The surface covered by the binder was mostly helical, combining nonpolar patches with scattered charges and an adjoining polar loop. It belonged to a cyanobacterial transcription regulator with a helix-turn-helix domain. The binder was an antibody Fv, whose heavy (HC) and light (LC) chains were each numbered sequentially rather than by an antibody scheme. Nothing was measured: every structure was predicted, and every binding outcome was inferred from those structures.

Target sequence: MTLTIDKILYSNLLAKITPQVIETEEEYDRILAIVEGLTFSKTLTPEERVLLKLLVQLIETYESEHYPIDEPKFDLILPEFS

Starting Fv: VH: QVQLQQPGTDLVKPGASVKLSCKASGYFVEFYIMHWVKQRPGQGLEWIGNIYPLNGETNQNEKFKNKATLTVDKSSSTAYMHLSSLTSEDSAVYYCAIVFSRSSYWGQGTTLTVSS VL: DIVMTQSQKFMSTSVGDRVSVTCKASQNIGRRLAWYQQKPGQSPKALIYSASSRASGVPDRFTGSGSGTDFTLTISDVQSEDLTEYFCEQNYTSPLTFGGGTKLEIK

This is the structural model for those sequences.
């Protein structure tokens, strides 16, 4: 299902986060931290939900190339019940 | 790069309240969950809770639900922890931290002294 | 709450030695365990995440091992700057909890 999004609001999110294909561990850590925050939230805008889906795909692509076995979860400090 | 700035010390009297600050700098830190941690001498670290600056949502350790209130001012990129009804047991170093899954950034800590 | 136990509060060692710091969780936490180093007057610094993965910039002499309830931080070829305090921390469930700490001292 495709959400209707505001182009200007979504463009602002993209400019702030600058998502790209993840090629480094540092970028992986950055995007993963952002995903942890977005998934923590119970009040996402449509634009944030669409962005979250994009970021998750970028993370999963990197993980499949570098951690093909069960390594990463959202996790240094994020409690499971959140 | 993310940096967190905290005042080094604060001295307060029993029964008072204090508002500890943590100023974040770096790209768009509003998307990173921020944690608060207490450390008393001779005791380990205690997790107080966290806040998501984007929308102000919090989770708190039940132990601190009546002691600490977490807020954020997005315009100044500053998080605050309000501690109420201070006693000597609140004398501690308080850290703010932004935690990635695989690394973390910590403030230098504020040493709070509650003394008559 | 999950209790994290570091049974040795102090350990004596010498530069060049190999030392192991242990941490036990009160229940199975899988690999949801981090190790932190804290030097006097400084904030904690992450050393190990996910039980065995080194954080960025952490020297190879620091290794983590274990899963479930029993975890170990091993420091090979101890350096003088390593003679400080180490904490484990679980991030399996809320509230997040830390071990009581282990301070390495010169023998």
């Amino acid at each position: 299902m495709t959400l209707t999004i505001d182009k200007i609001l979504y463009s602002n999110l993209l400019a702030k986060i600058t998502p790209q294909v993840i090629e480094t561990e540092e970028e992986y850590d950055r995007i993963l931290a952002i995903v942890e925050g977005l998934t923590f939230s119970k009040t996402l805008t449509p634009e944030e939900r669409v962005l979250l889906k994009l970021l998750v795909q970028l993370i999963e692509t990197y993980e499949s190339e570098h951690y093909p076995i069960d390594e990463p979860k959202f996790d240094l400090i994020l409690p499971e019940f959140s | 790069q993310v940096q967190l700035q905290q005042p080094g010390t604060d001295l307060v009297k029993p029964g008072a309240s204090v508002k500890l600050s943590c100023k974040a700098s770096g790209y768009f830190v509003e998307f990173y969950i921020m944690h608060w941690v207490k450390q008393r001498p001779g005791q380990g670290l205690e997790w107080i809770g966290n806040i998501y600056p984007l929308n102000g949502e919090t989770n708190q350790n039940e132990k601190f639900k009546n002691k600490a209130t977490l807020t954020v001012d997005k315009s100044s990129s500053t998080a605050y922890m309000h501690l109420s009804s201070l006693t000597s047991e609140d004398s501690a170093v308080y850290y703010c931290a932004i935690v990635f899954s695989r690394s973390s950034y910590w403030g230098q800590g504020t040493t709070l002294t509650v003394s008559s | 709450d999950i209790v994290m136990t570091q049974s040795q509060k102090f350990m004596s060692t010498s530069v060049g030695d190999r030392v192991s710091v242990t941490c036990k969780a009160s229940q199975n936490i899988g690999r949801r365990l981090a190790w932190y180093q804290q030097k006097p007057g400084q904030s904690p610094k992450a050393l190990i995440y996910s039980a065995s993965s080194r954080a960025s910039g952490v020297p190879d002499r620091f290794t983590g091992s274990g899963s479930g309830t029993d975890f170990t931080l091993t420091i090979s070829d101890v350096q003088s700057e390593d003679l400080t305090e180490y904490f484990c921390e679980q991030n399996y469930t809320s509230p997040l909890t830390f071990g009581g700490g282990t301070k390495l001292e010169i023998k």

Each candidate was built from and compared with the reference, the best design up to that point, initially the starting Fv.

## Candidate 1: LC position 93

In this model, LC T93L appeared to leave the binder no better or worse at binding the target. The threonine had no steady target contact, and the leucine only grazed target P79 and E80. Despite a few gains elsewhere, the reference stood.

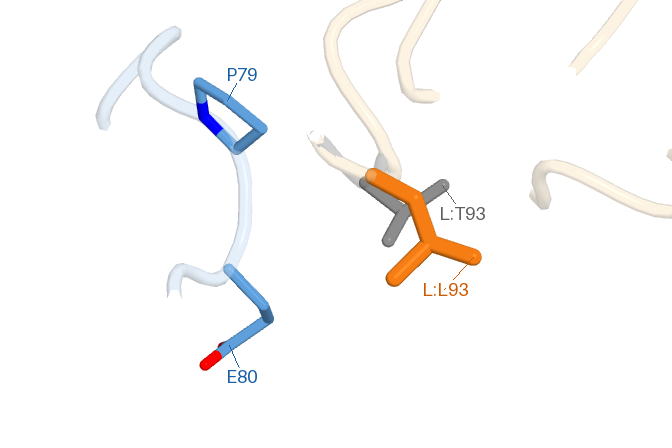
LC T93L near target P79 and E80, with the old binder laid onto the new pose (old side chain gray, new orange, target residues blue). The close-ups each come from a single predicted structure, whose polar contacts are dashed; only those that persist from model to model count as bonds in the text.

## Candidate 2: HC positions 55, 57 and 99, LC position 91

The predicted effect of HC N55Y + HC E57Y + HC V99I + LC N91H was much weaker binding. HC N55 and E57 had both hydrogen-bonded to target S41 and T43, whereas the other two residues scarcely reached the target. Bulky tyrosines may have disrupted that polar network, but the candidate could not be placed reliably and was discarded.

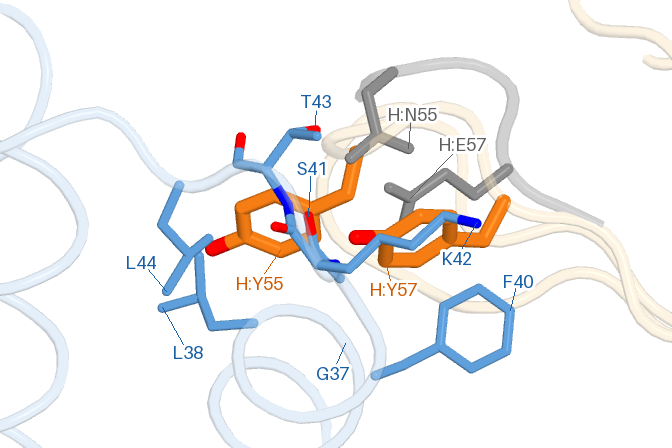
HC E57Y + HC N55Y near target S41, K42 and T43, with the variant laid onto the earlier pose.

## Candidate 3: HC position 32, LC position 91

Introducing HC Y32E + LC N91D brought a steep decline in predicted binding. HC Y32 had rested against target A33 and I34, and LC N91 had brushed target D75. Carboxylates would plausibly suit neither a nonpolar patch nor an acidic neighbour, although no dependable pose emerged to show this. Neither replacement was kept.

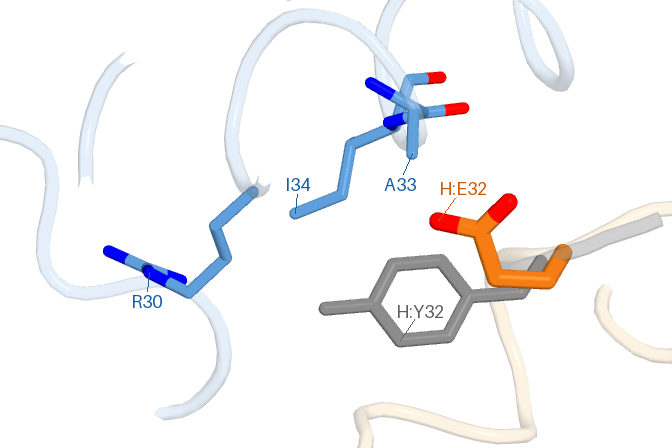
HC Y32E beside target R30, A33 and I34.

## Candidate 4: HC positions 28, 33 and 101, LC position 53

Applied to this binder, HC F28N + HC I33H + HC S101Y + LC S53T was predicted to be detrimental to binding. HC F28 had lain against target K16 and HC I33 against G37 and F40, while HC S101 had touched target L32 and hydrogen-bonded to E36. LC S53 had no stable partner. Tyrosine may have crowded the serine's site, but the uncertain pose left the cause unresolved, and the set was dropped.

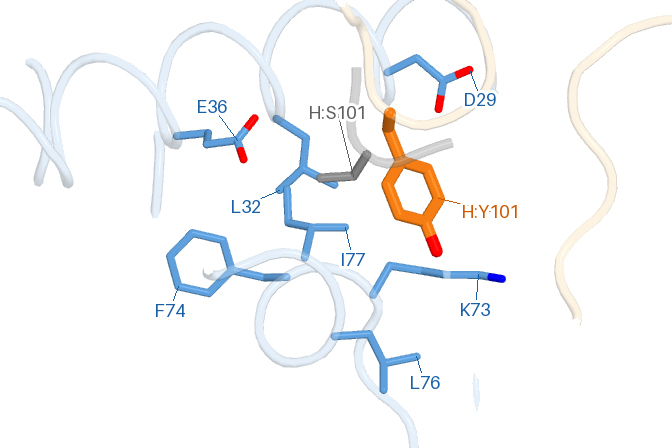
HC S101Y among target D29, L32, E36 and F74.

## Candidate 5: HC position 102, LC position 92

There was reason to expect that HC R102K + LC Y92N made binding neither stronger nor weaker. Lysine preserved the arginine's salt bridge to target E25 and hydrogen bond to Y67, but not its salt bridge to D29. LC N92 merely skimmed target E80. Retaining the positive charge probably cushioned the change, and the reference remained.

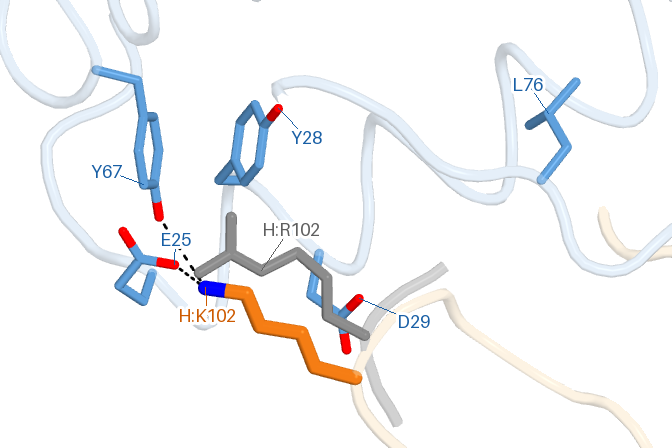
HC R102K with target E25, Y28, D29 and Y67.

## Candidate 6: HC positions 28, 32 and 101, LC position 93

HC F28N + HC Y32W + HC S101T + LC T93L yielded a binder predicted to be tighter, which became the reference. Where phenylalanine had simply leaned on target K16, HC N28 hydrogen-bonded to the K16 backbone and to R30, and touched I34. HC W32 added target R30 to the packing on A33 and I34. HC T101 bonded to target E36 through both side chain and backbone, and exchanged contact with L32 for F74 and the D75 backbone. LC L93 remained peripheral and had been neutral alone, so the gain probably arose in the HC, though no single replacement could be credited.

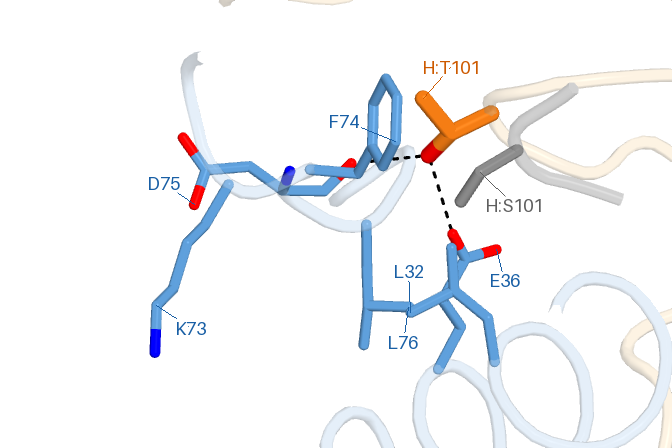
HC S101T with target L32, E36, F74 and D75.

## Candidate 7: HC positions 27 and 102, LC positions 94 and 96

In this model, HC Y27Q + HC R102E + LC S94R + LC L96I appeared to leave the binder worse at binding. The pose changed: HC position 102 lost its salt bridges to target E25 and D29, and HC position 27 left target K16, T18 and R30. LC R94 paired with target E63, while LC position 96 stayed out of contact. Repulsion between the new glutamate and the acidic patch was a plausible cause. The candidate was set aside.

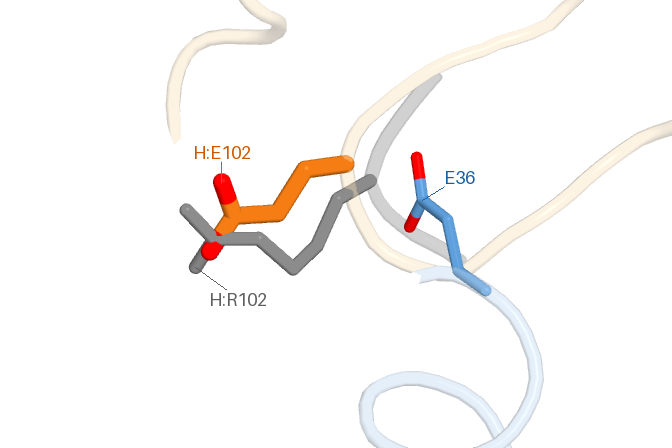
HC R102E near target E36, with the old binder laid onto the new pose.

## Candidate 8: HC position 101

The expected effect of HC T101Q was far weaker binding. Threonine had engaged target E36, F74 and D75, whereas the glutamine variant had no trustworthy pose. This isolated replacement suggested that hydrogen-bonding ability was insufficient and that the site needed a short side chain. Threonine stayed.

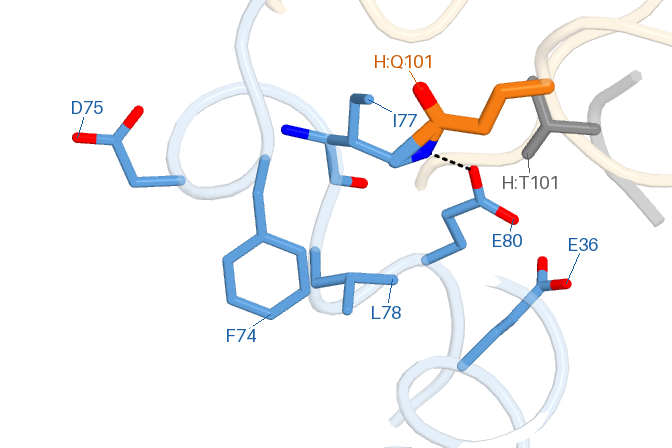
HC T101Q near target E36, F74 and D75.

## Candidate 9: HC position 100, LC position 95

Introducing HC F100N + LC P95T gave an improvement in predicted binding, and both were carried forward. Asparagine sat against target A33 as phenylalanine had, and LC position 95 made no lasting contact in either form. LC S94 gained packing on target F40, while the HC E30 salt bridge to K16 and the LC N91 contact with I77 disappeared. Removing proline may have let the LC loop adjust, but the contacts did not clearly explain the gain.

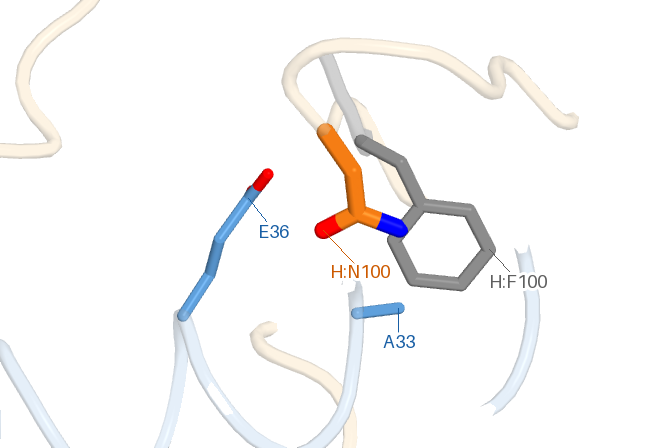
HC F100N beside target A33 and E36.

## Candidate 10: HC position 52, LC position 31

Applied to the new reference, HC Y52S + LC R31V was predicted to harm binding. Tyrosine had covered target G37, L38 and S41 and hydrogen-bonded to the L38 backbone; serine reached only F40. LC position 31 was marginal before and after, making the lost ring the likelier cause. The pair was not retained.

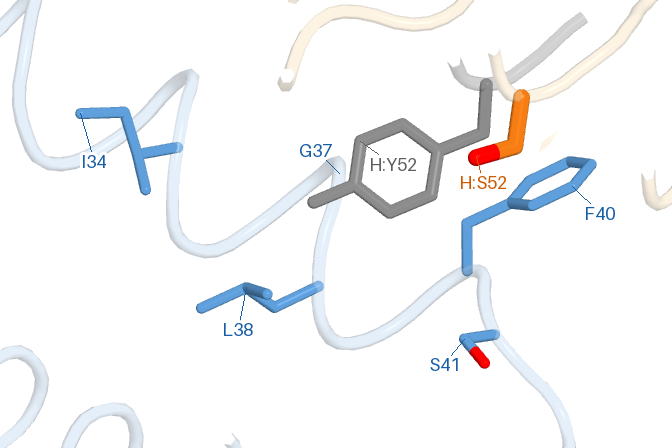
HC Y52S with target G37, L38, F40 and S41.

## Candidate 11: HC position 52

There was reason to expect that HC Y52G made binding weaker. Glycine surrendered the tyrosine's contacts and hardly reached target F40. Neighbouring HC P53 and L54 settled against target G37 and L38, apparently without compensating, and the reference was unchanged.

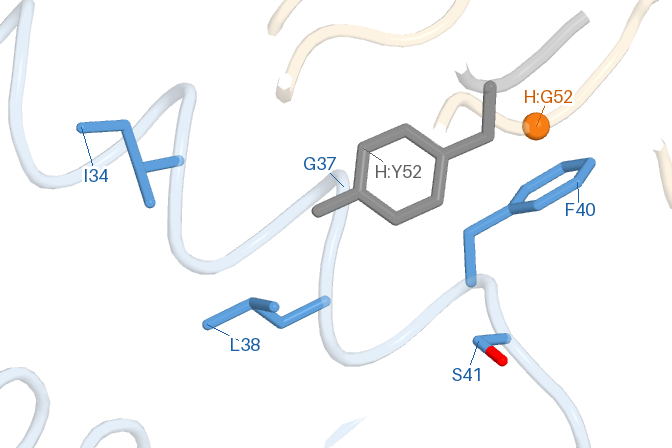
HC Y52G near target G37, L38, F40 and S41.

## Candidate 12: HC position 57, LC positions 50, 93 and 94

HC E57R + LC S50F + LC L93K + LC S94D yielded a much looser binder in the prediction and was rejected. Arginine lost the glutamate's hydrogen bonds to target S41 and the K42 backbone but formed a salt bridge with E48. LC D94 paired with target K42, LC K93 met I77, and LC F50 grazed K73. Meanwhile, HC Y27 and N28 lost their bonds to the target K16 backbone. The new salt bridges seemingly could not offset the lost hydrogen bonds.

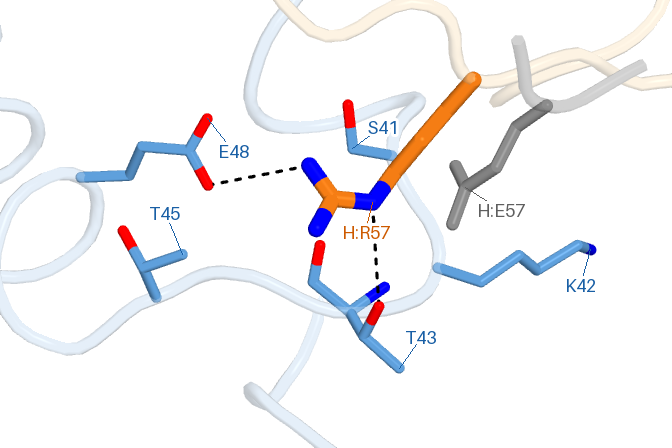
HC E57R with target S41, K42, T43 and E48.

## Candidate 13: LC position 94

In this model, LC S94M appeared to leave binding about the same. Methionine lay against target F40 just as serine had, and contacts elsewhere were both gained and lost. The larger side chain offered no evident advantage, and serine was retained.

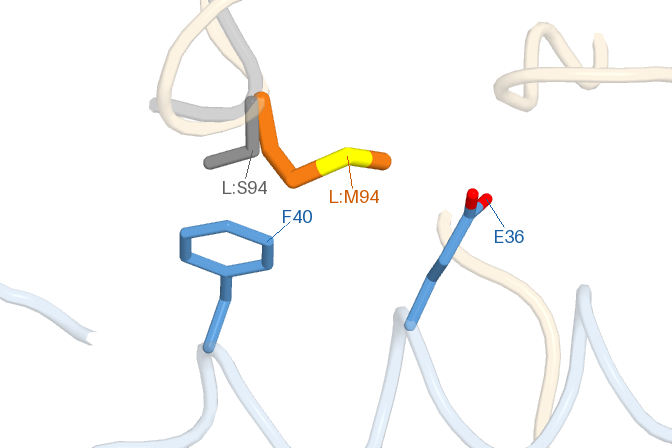
LC S94M beside target E36 and F40.

## Candidate 14: HC position 52

The computed effect of HC Y52H was weaker binding. Histidine touched target G37 and hydrogen-bonded to its backbone, but no longer engaged L38 or S41. The smaller ring apparently could not span the same surface, so tyrosine stayed.

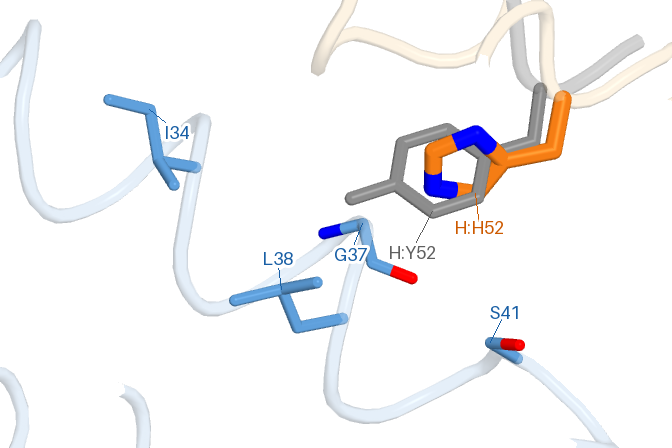
HC Y52H with target G37, L38 and S41.

## Candidate 15: HC position 32

Introducing HC W32L improved predicted binding, and this candidate became the reference. Leucine kept the packing on target A33 and I34 while giving up R30. The HC E30 salt bridge to target K16 returned, although HC Y27 lost its bond to that residue's backbone. A moderate nonpolar side chain thus seemed sufficient for this patch.

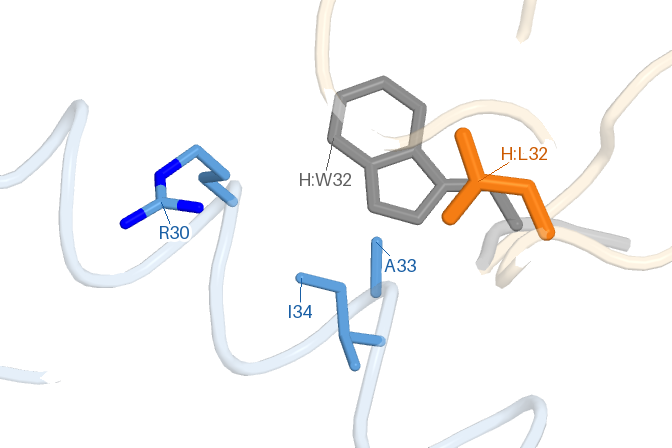
HC W32L beside target R30, A33 and I34.

## Candidate 16: HC positions 30 and 101

Applied to this binder, HC E30R + HC T101K was predicted to be highly detrimental. The pose shifted, and both positions lost steady contact, forfeiting the salt bridge to target K16 and the hydrogen bonds to E36. Either a positive charge facing K16 or a long side chain at HC position 101 could have been responsible. Neither was adopted.

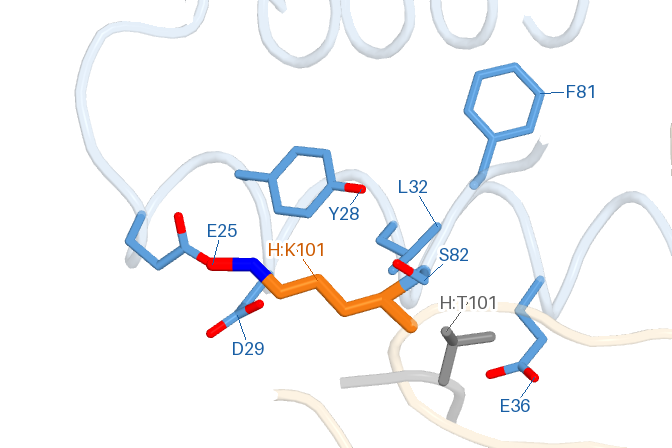
HC T101K with target E25, D29, L32 and E36.

## The resulting design and the target's preferences

Candidate 15 was the best design overall, with a confidently modelled interface and far better predicted binding than the starting Fv. It carried HC F28N + HC Y32L + HC F100N + HC S101T + LC T93L + LC P95T.

Final Fv: VH: QVQLQQPGTDLVKPGASVKLSCKASGYNVEFLIMHWVKQRPGQGLEWIGNIYPLNGETNQNEKFKNKATLTVDKSSSTAYMHLSSLTSEDSAVYYCAIVNTRSSYWGQGTTLTVSS VL: DIVMTQSQKFMSTSVGDRVSVTCKASQNIGRRLAWYQQKPGQSPKALIYSASSRASGVPDRFTGSGSGTDFTLTISDVQSEDLTEYFCEQNYLSTLTFGGGTKLEIK

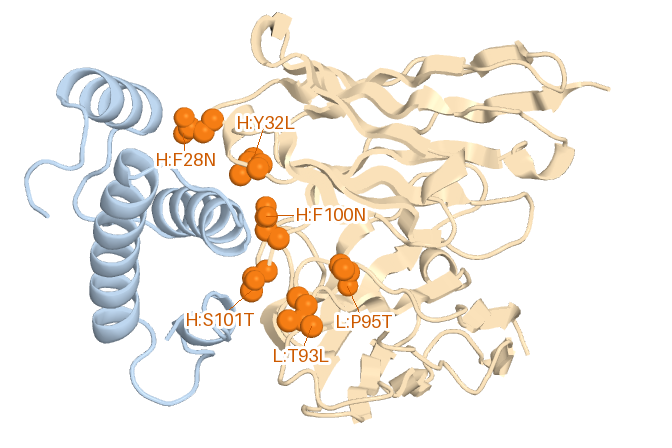
The whole final complex, with the target pale blue, the binder pale orange and side chains differing from the start as orange spheres.

The predictions favored an interface carried by the three HC loops. Single replacements gave the firmest evidence: tyrosine at HC 52 across target G37, L38 and S41; threonine over glutamine at HC 101, against target E36; and leucine over tryptophan at HC 32, on target A33 and I34.

Contacts and combined replacements more tentatively favored a positive side chain at HC 102 facing target E25 and D29, glutamate at HC 30 facing target K16, and hydrogen bonding from HC N28, N55 and E57. HC F31 covered target L13, K16, I17 and I34 but was never varied. LC 94 accepted either serine or methionine against target F40.

The predictions disfavored shrinking HC 52 or placing a long or bulky side chain at HC 101. Candidates with reversed charges at HC 30, 57 or 102, an acid at HC 32, or tyrosines against the target's polar loop also fared poorly, although each carried other replacements as well.